An arginine projects from a helix of the target, a bacterial SAM-dependent methyltransferase, flanked by a histidine and a second arginine. Small nonpolar residues and charged ones make up much of the surrounding site.

Target sequence: METIKAALIAALHRRGIDGESLVPWFFPTIEDYSARLRRAGFVISYISLFPRPTPLPGDVSSWLETFAENFLGALPTAERPAFLKEVRETLRRKLCDANGNWTADYVRLRFAAQKPLA

The starting binder is an antibody Fv: VH: EVQLVESGGDLVKPGGSLKLSCAASGFIFDDYYMSWVRQTPDKRLEWVATIEQFGSYTYYPDTVKGRFTISRDNAKNTLYLQMSSLKSEDTAMYYCTREYDEDPFLPGGLAYWGQGTSVTVSS VL: NIMMTQSPSSLAVSAGEKVTMNCKSSQSVLFSYFKKNLLAWYQQKPGQSPKLLIYWASTRYSGVPDRFTGSGSGTDFTLTISSVQTEDLAVYYCHQYWSNPSPTFGGGTKLEIK

Co-folded model of the target and the binder:
Amino acid sequence: METIKAALIAALHRRGIDGESLVPWFFPTIEDYSARLRRAGFVISYISLFPRPTPLPGDVSSWLETFAENFLGALPTAERPAFLKEVRETLRRKLCDANGNWTADYVRLRFAAQKPLA
Amino acid sequence: EVQLVESGGDLVKPGGSLKLSCAASGFIFDDYYMSWVRQTPDKRLEWVATIEQFGSYTYYPDTVKGRFTISRDNAKNTLYLQMSSLKSEDTAMYYCTREYDEDPFLPGGLAYWGQGTSVTVSS
Amino acid sequence: NIMMTQSPSSLAVSAGEKVTMNCKSSQSVLFSYFKKNLLAWYQQKPGQSPKLLIYWASTRYSGVPDRFTGSGSGTDFTLTISSVQTEDLAVYYCHQYWSNPSPTFGGGTKLEIK
Repeated sequence: METIKAALIAALHRRGIDGESLVPWFFPTIEDYSARLRRAGFVISYISLFPRPTPLPGDVSSWLETFAENFLGALPTAERPAFLKEVRETLRRKLCDANGNWTADYVRLRFAAQKPLA
Repeated sequence: EVQLVESGGDLVKPGGSLKLSCAASGFIFDDYYMSWVRQTPDKRLEWVATIEQFGSYTYYPDTVKGRFTISRDNAKNTLYLQMSSLKSEDTAMYYCTREYDEDPFLPGGLAYWGQGTSVTVSS
Repeated sequence: NIMMTQSPSSLAVSAGEKVTMNCKSSQSVLFSYFKKNLLAWYQQKPGQSPKLLIYWASTRYSGVPDRFTGSGSGTDFTLTISSVQTEDLAVYYCHQYWSNPSPTFGGGTKLEIK
């Protein structure tokens, strides 16, 4: 997701839009997740993110339409198809192999946390 | 080898029109944003227009917006600048340019320039 | 628009001397997400098109001699030529291509060799 996020932010920047301010909560950091667990009363033993490259069943266009809504909301409706095409082609160079297979650079959160007995 | 060759520069009267062309070779043309940059007689450089890889997004400074139209024909590897309502202030050497993309997200500046085509707007 | 101010407008030095020229932007050209200043330096020799020297404020373009060094961050940038050669006679331009898709150039610094 870091590569996909970077492509979205760079393409918005070309249009004069601060894409970093539009990053939604579904791109969490370790700090963000730790804070949520502590607010719920847990004590964290460990928390980490690790890479999980995930094959996509096609190109990233369907994913972008579903998951990039916050970024697309910064654009006039008429400009959105061209923006998605640009982002998809930029990502093709990073996430698509010579055989046309796409892989998303997803990460998986793992943690151990325990809520103290009262 | 990347090559950009501009043509179509001429002497025109104020209020006239002119279309510039840039023939591109040595790279996959539709992978890149393309721009026009002009150099006025006092040697100042001024950005004129930029076009997205597929021609769906274009942008201009206020000085030329509404008078100039950048376009591209990806089948012919050619960039265009249609100029209308020309003013004496538009007198310049016009360069076709392409970004350096060591990183596909973040360009490194304008590594490729043509040799320019001269436009003179004079009574 | 981001205004770019170069200084000095011209200077003359002897071959082998160190040269420093400055570029100041009216606002930061740092792209915070990528941690890169979107600033470039160009050399234009008499009768030629501009040629890229430095991008991202401090990265030398391919084939540029290591006597050319770019430095600075945010709003204040410097091009240094550590030992000027006679072929370095040119006008030098800085260029910002940060946000507002309105890239702007500095007015140039003309370098002459005594």

Numbering is sequential along each chain rather than following an antibody scheme, and that central target arginine is R14. Every structure and binding outcome here is computed, not measured.

## Variant 1

Can the heavy-chain Y33->D variant be expected to out-bind the starting design?

Result: No, it falls far short. The tyrosine rests against target R14 and E86 and hydrogen-bonds to E86. With aspartate, the binder cannot be placed reliably. Losing the ring and bringing negative charge near E86 are both plausible causes.

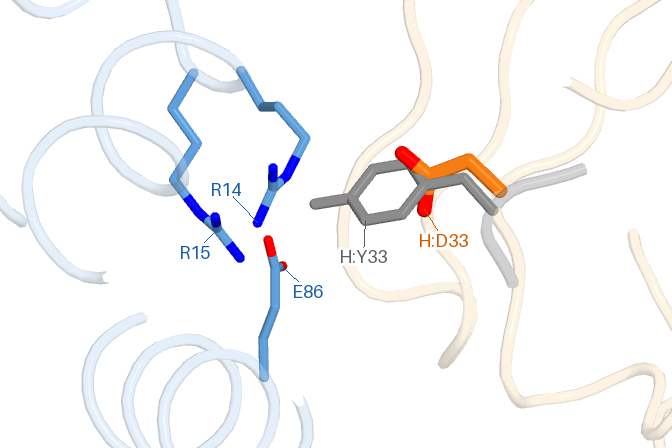
Heavy-chain Y33->D, with the old side chain gray, the new one orange, and target R14, R15 and E86 blue. In every panel, a dashed line is a polar contact in that particular model; the text follows the consensus of the predictions, so the two can differ.

## Variant 2

Does heavy-chain F54->G make the modelled association less stable?

Result: No, stability is about the same. Glycine gives up the ring's contacts with target K85 and E89, suggesting these are dispensable. Elsewhere, heavy-chain P107 meets target R14, while links to target R92 and E20 disappear. The starting sequence remains the working design.

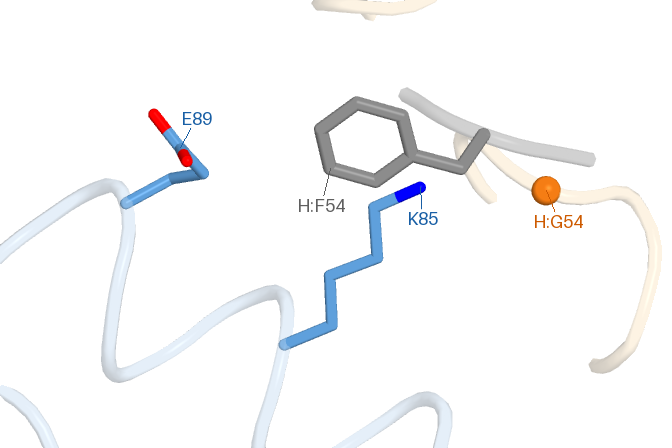
Heavy-chain F54->G beside target K85 and E89.

## Variant 3

True or false: light-chain Y97->R is predicted to favor binding.

Result: False; predicted binding is essentially unaffected. The tyrosine has no lasting target contact, and arginine only grazes target H13. Heavy-chain changes may cancel out: salt bridges to target R14 and R93 vanish, while one to K94 and extra packing against R14 appear.

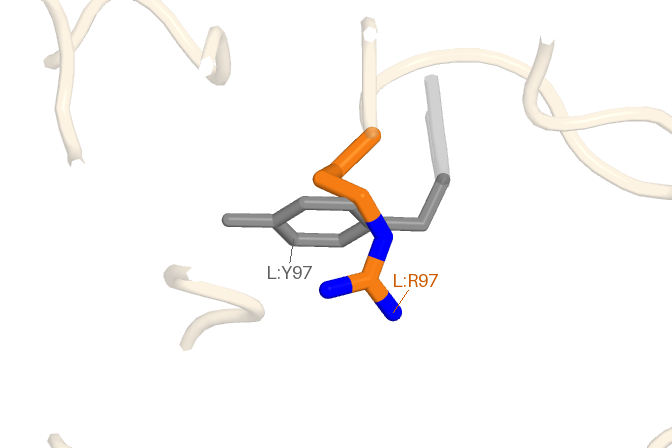
Light-chain Y97->R, with no target residue near enough to draw.

## Variant 4

Is the light-chain F34->L variant predicted to be the better binder?

Result: No, predicted worse. Phenylalanine covers target A6 and A10, whereas the leucine variant has no dependable bound arrangement. These alanines probably form a shallow surface that a broad ring covers better than a branched side chain.

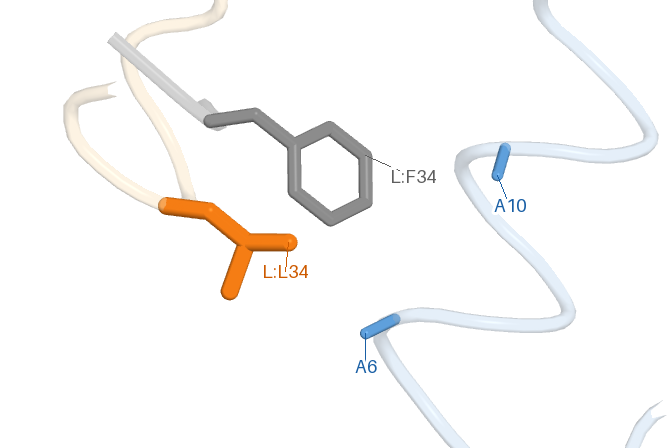
Light-chain F34->L beside target A6 and A10.

## Variant 5

What is the predicted effect of light-chain P101->K on binding?

Result: Positive. Proline makes no consistent contact, but lysine lies against target R15. Since both are positively charged, reach or a freer loop backbone is a likelier explanation than attraction. Heavy-chain Y57 also gains hydrogen bonds to target R15 and the E79 backbone, although heavy-chain D31 loses its salt bridge to target R92. The mutation enters the working design.

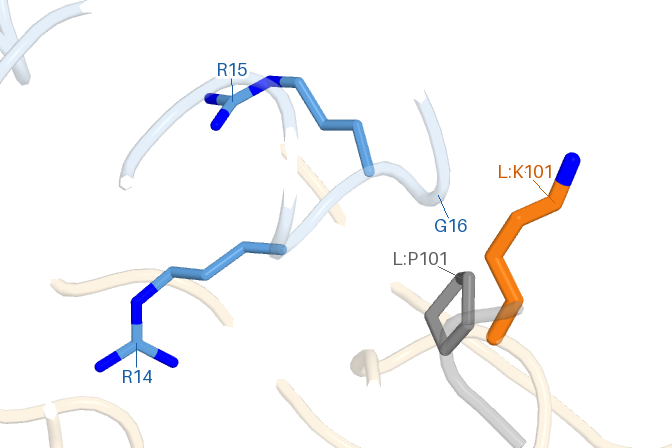
Light-chain P101->K near target R14, R15 and G16.

## Variant 6

Can the light-chain N100->S variant out-bind the working design in the prediction?

Result: No, it ties. Both residues touch target R14 and form a backbone-to-backbone hydrogen bond with it. Serine adds another hydrogen bond to R14 without evident benefit, so asparagine stays.

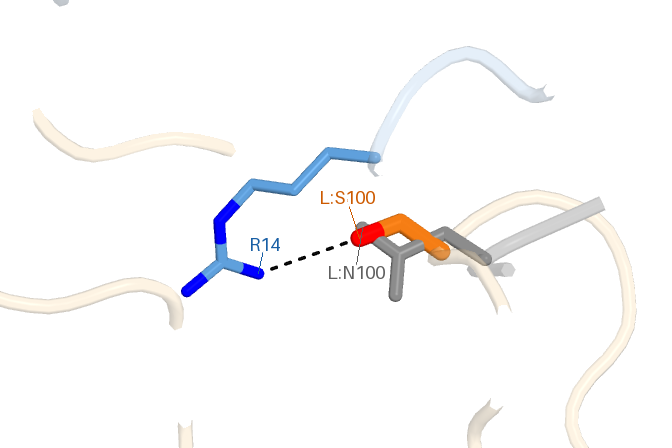
Light-chain N100->S beside target R14.

## Variant 7

Does heavy-chain E52->N make the computed association less stable?

Result: No, it is predicted to become more stable. Glutamate holds a negative charge close to target E86, whereas neutral asparagine hydrogen-bonds to it. Replacing repulsion with a hydrogen bond probably explains the gain. Heavy-chain Y57 also adds a hydrogen bond to target E79, and light-chain S99 meets target R14. The working design keeps this mutation.

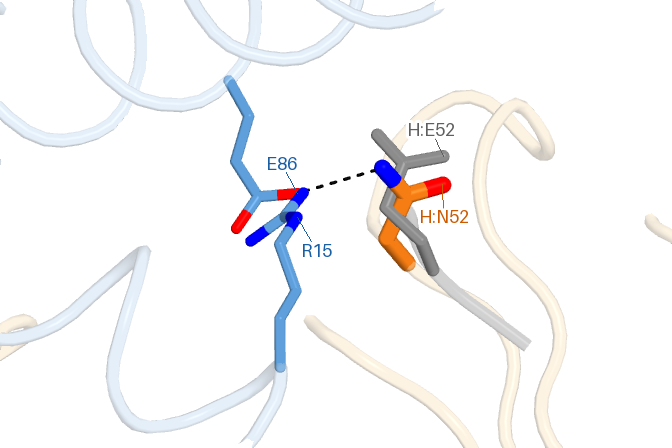
Heavy-chain E52->N near target R15 and E86.

## Variant 8

True or false: with heavy-chain N52 in place, light-chain N100->S would be expected to favor binding.

Result: False; expected binding is about unchanged. Serine reproduces asparagine's hydrogen bonding and packing with target R14, so either small, neutral polar residue seems to serve. Heavy-chain Y57 loses its hydrogen bond to target R15 at no apparent cost.

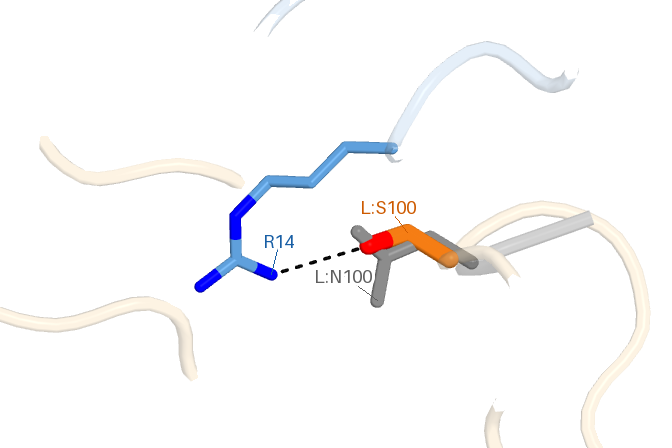
Light-chain N100->S with target R14.

## Variant 9

Is the heavy-chain E99->D variant predicted to be the better binder here?

Result: No, predicted worse. Either acid forms a salt bridge with target R14, but light-chain N100 now loses a hydrogen bond to that arginine. The shorter aspartate may draw R14 away from a position that suits both partners.

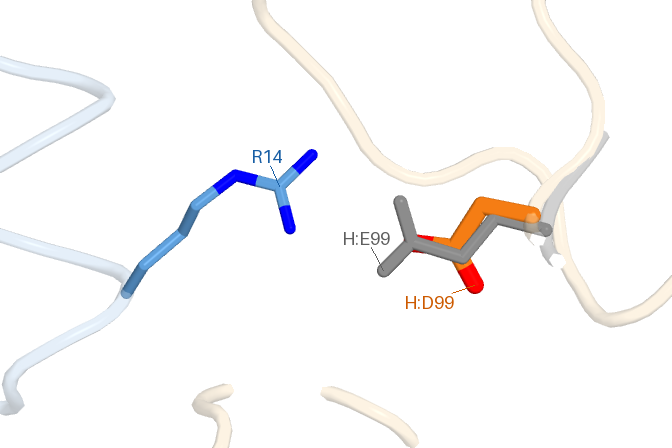
Heavy-chain E99->D beside target R14.

## Variant 10

What is the modelled effect on binding of heavy-chain D31->Q/Y57->Q with light-chain Y33->H/S99->Q?

Result: Negative. In the heavy chain, Q31 loses the salt bridge to target R93, and Q57 only brushes target R15, E79 and A82, where tyrosine packs and forms hydrogen bonds. Light-chain H33 keeps target I9 and E20 but releases K5 and A6, while light-chain Q99 shifts from target R14 to H13 and G16. Heavy-chain N52 also loses its bond to target E86. No single mutation can be blamed.

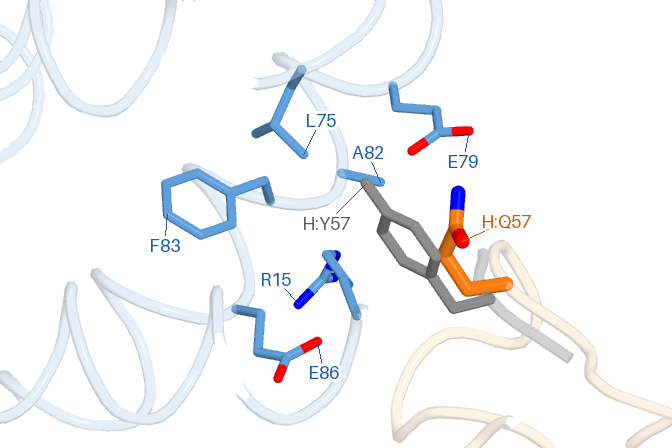
Heavy-chain Y57->Q amid target residues including R15, E79 and A82.

## Variant 11

Can the light-chain W98->N variant be expected to out-bind the working design?

Result: No, it ties. The backbone hydrogen bond to target H13 survives, and a further hydrogen bond replaces the ring's packing there, perhaps an even trade. Heavy-chain Y57 loses its hydrogen bonds to target R15 and E79, suggesting these are not essential.

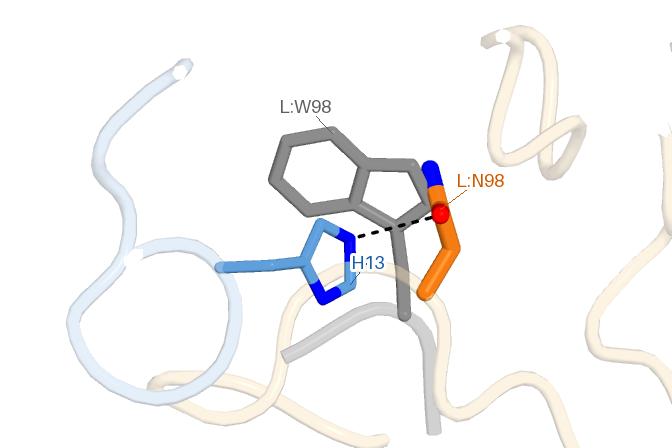
Light-chain W98->N beside target H13.

## Variant 12

Does light-chain L38->Y make the predicted association less stable?

Result: No, stability is about the same. Both side chains merely skim target H13, so the larger ring seems to add little, and light-chain F31 loses contact with target A10. The working design is unchanged.

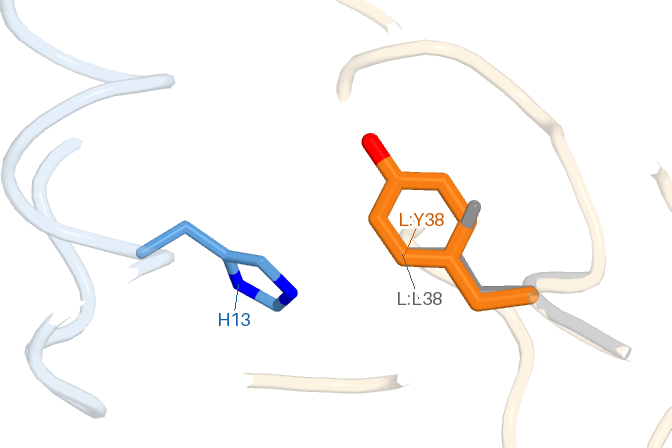
Light-chain L38->Y near target H13.

## Variant 13

True or false: relative to the working design, light-chain N100->D is predicted to favor binding.

Result: False; it is predicted to disfavor binding. Aspartate keeps the backbone bond and packing with target R14 and turns the other hydrogen bond into a salt bridge. Heavy-chain Y57 loses a hydrogen bond to target E79, but variant 11 tolerates that, so the contacts offer no clear explanation. Possibly R14, already paired with heavy-chain E99, cannot repay the cost of stripping water from a second acid.

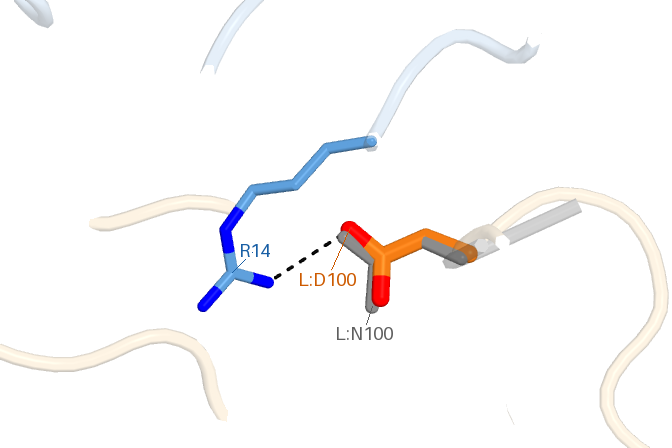
Light-chain N100->D beside target R14.

## Variant 14

Is the variant combining heavy-chain Y33->N/Y57->R with light-chain Y33->H/K101->R predicted to be the better binder?

Result: No, predicted far worse. No trustworthy complex emerges, so the new contacts are unknown. Beforehand, heavy-chain Y33 engages target R14 and E86, heavy-chain Y57 and light-chain K101 meet target R15, and light-chain Y33 covers target K5, A6, I9 and E20. The result echoes variant 1, which also removes heavy-chain Y33, but does not isolate a cause.

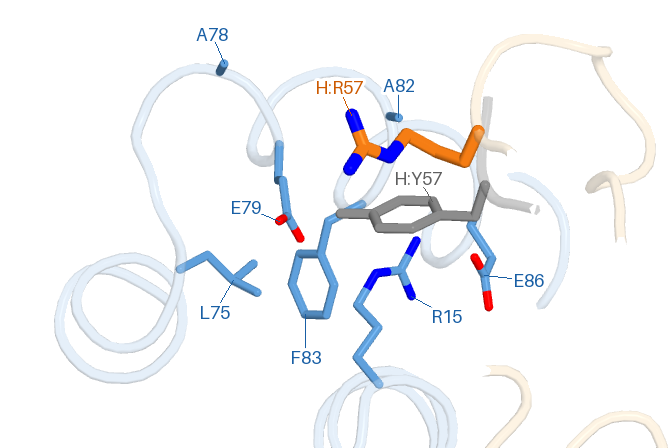
Heavy-chain Y57->R amid target residues including R15, E79 and F83.

## Variant 15

What is the computed effect on binding of heavy-chain S56->G/F105->I with light-chain L38->Y/S99->T?

Result: Positive. Heavy-chain G56, like serine, scarcely reaches target A82. Heavy-chain I105 retains target A6, A7 and K94 while giving up T3, T90 and L91. Light-chain Y38 now settles against target H13, and light-chain T99 extends its contacts from target R14 to H13 and G16.

Closer packing around H13 may help, but no mutation earns individual credit, and light-chain L38->Y alone is neutral. All four enter the working design.

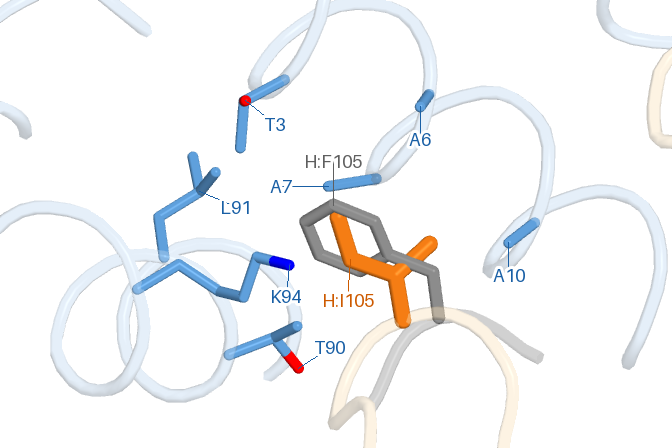
Heavy-chain F105->I amid target residues including A6, A7, T90 and K94.

## Variant 16

Can the variant with heavy-chain F54->E/Y57->R and light-chain W98->Q/T99->Y be expected to out-bind the working design?

Result: No, it falls short. Heavy-chain E54 keeps target K85 but loses A82 and E86. Heavy-chain R57 forms a salt bridge with target E79, yet sacrifices much of tyrosine's packing and puts positive charge beside target R15. Light-chain Q98 and Y99 only graze target H13 and R14, respectively, and light-chain N100 loses its backbone bond to R14. Any of these changes could contribute.

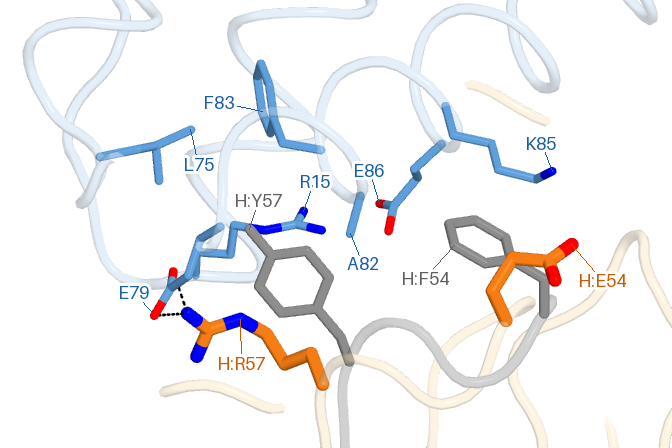
Heavy-chain F54->E/Y57->R amid target residues including R15, E79, K85 and E86.

## What this target wants

The best design is variant 15, carrying heavy-chain E52->N/S56->G/F105->I and light-chain L38->Y/S99->T/P101->K. It is predicted to bind far better than the start, with moderate confidence in its interface.

Final sequence: VH: EVQLVESGGDLVKPGGSLKLSCAASGFIFDDYYMSWVRQTPDKRLEWVATINQFGGYTYYPDTVKGRFTISRDNAKNTLYLQMSSLKSEDTAMYYCTREYDEDPILPGGLAYWGQGTSVTVSS VL: NIMMTQSPSSLAVSAGEKVTMNCKSSQSVLFSYFKKNYLAWYQQKPGQSPKLLIYWASTRYSGVPDRFTGSGSGTDFTLTISSVQTEDLAVYYCHQYWTNKSPTFGGGTKLEIK

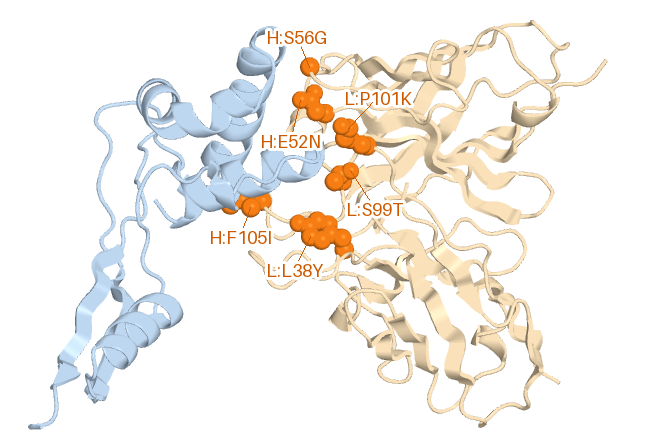
The final complex, with the target pale blue, the binder pale orange and mutated side chains as orange spheres.

The predictions favor surrounding target R14 with tyrosine at heavy-chain 33, glutamate at heavy-chain 99, and neutral asparagine or serine at light-chain 100. They also favor a neutral hydrogen-bond donor at heavy-chain 52 facing target E86, lysine at light-chain 101 against target R15, and an aromatic ring at light-chain 34 over target A6 and A10. Tyrosine at heavy-chain 57 and closer packing around target H13 look useful, though that evidence comes only from combined mutations.

They disfavor acids beside target E86, a shortened or second acid at target R14, and removing the rings at heavy-chain 33 or light-chain 34. An added salt bridge does not by itself ensure better predicted binding.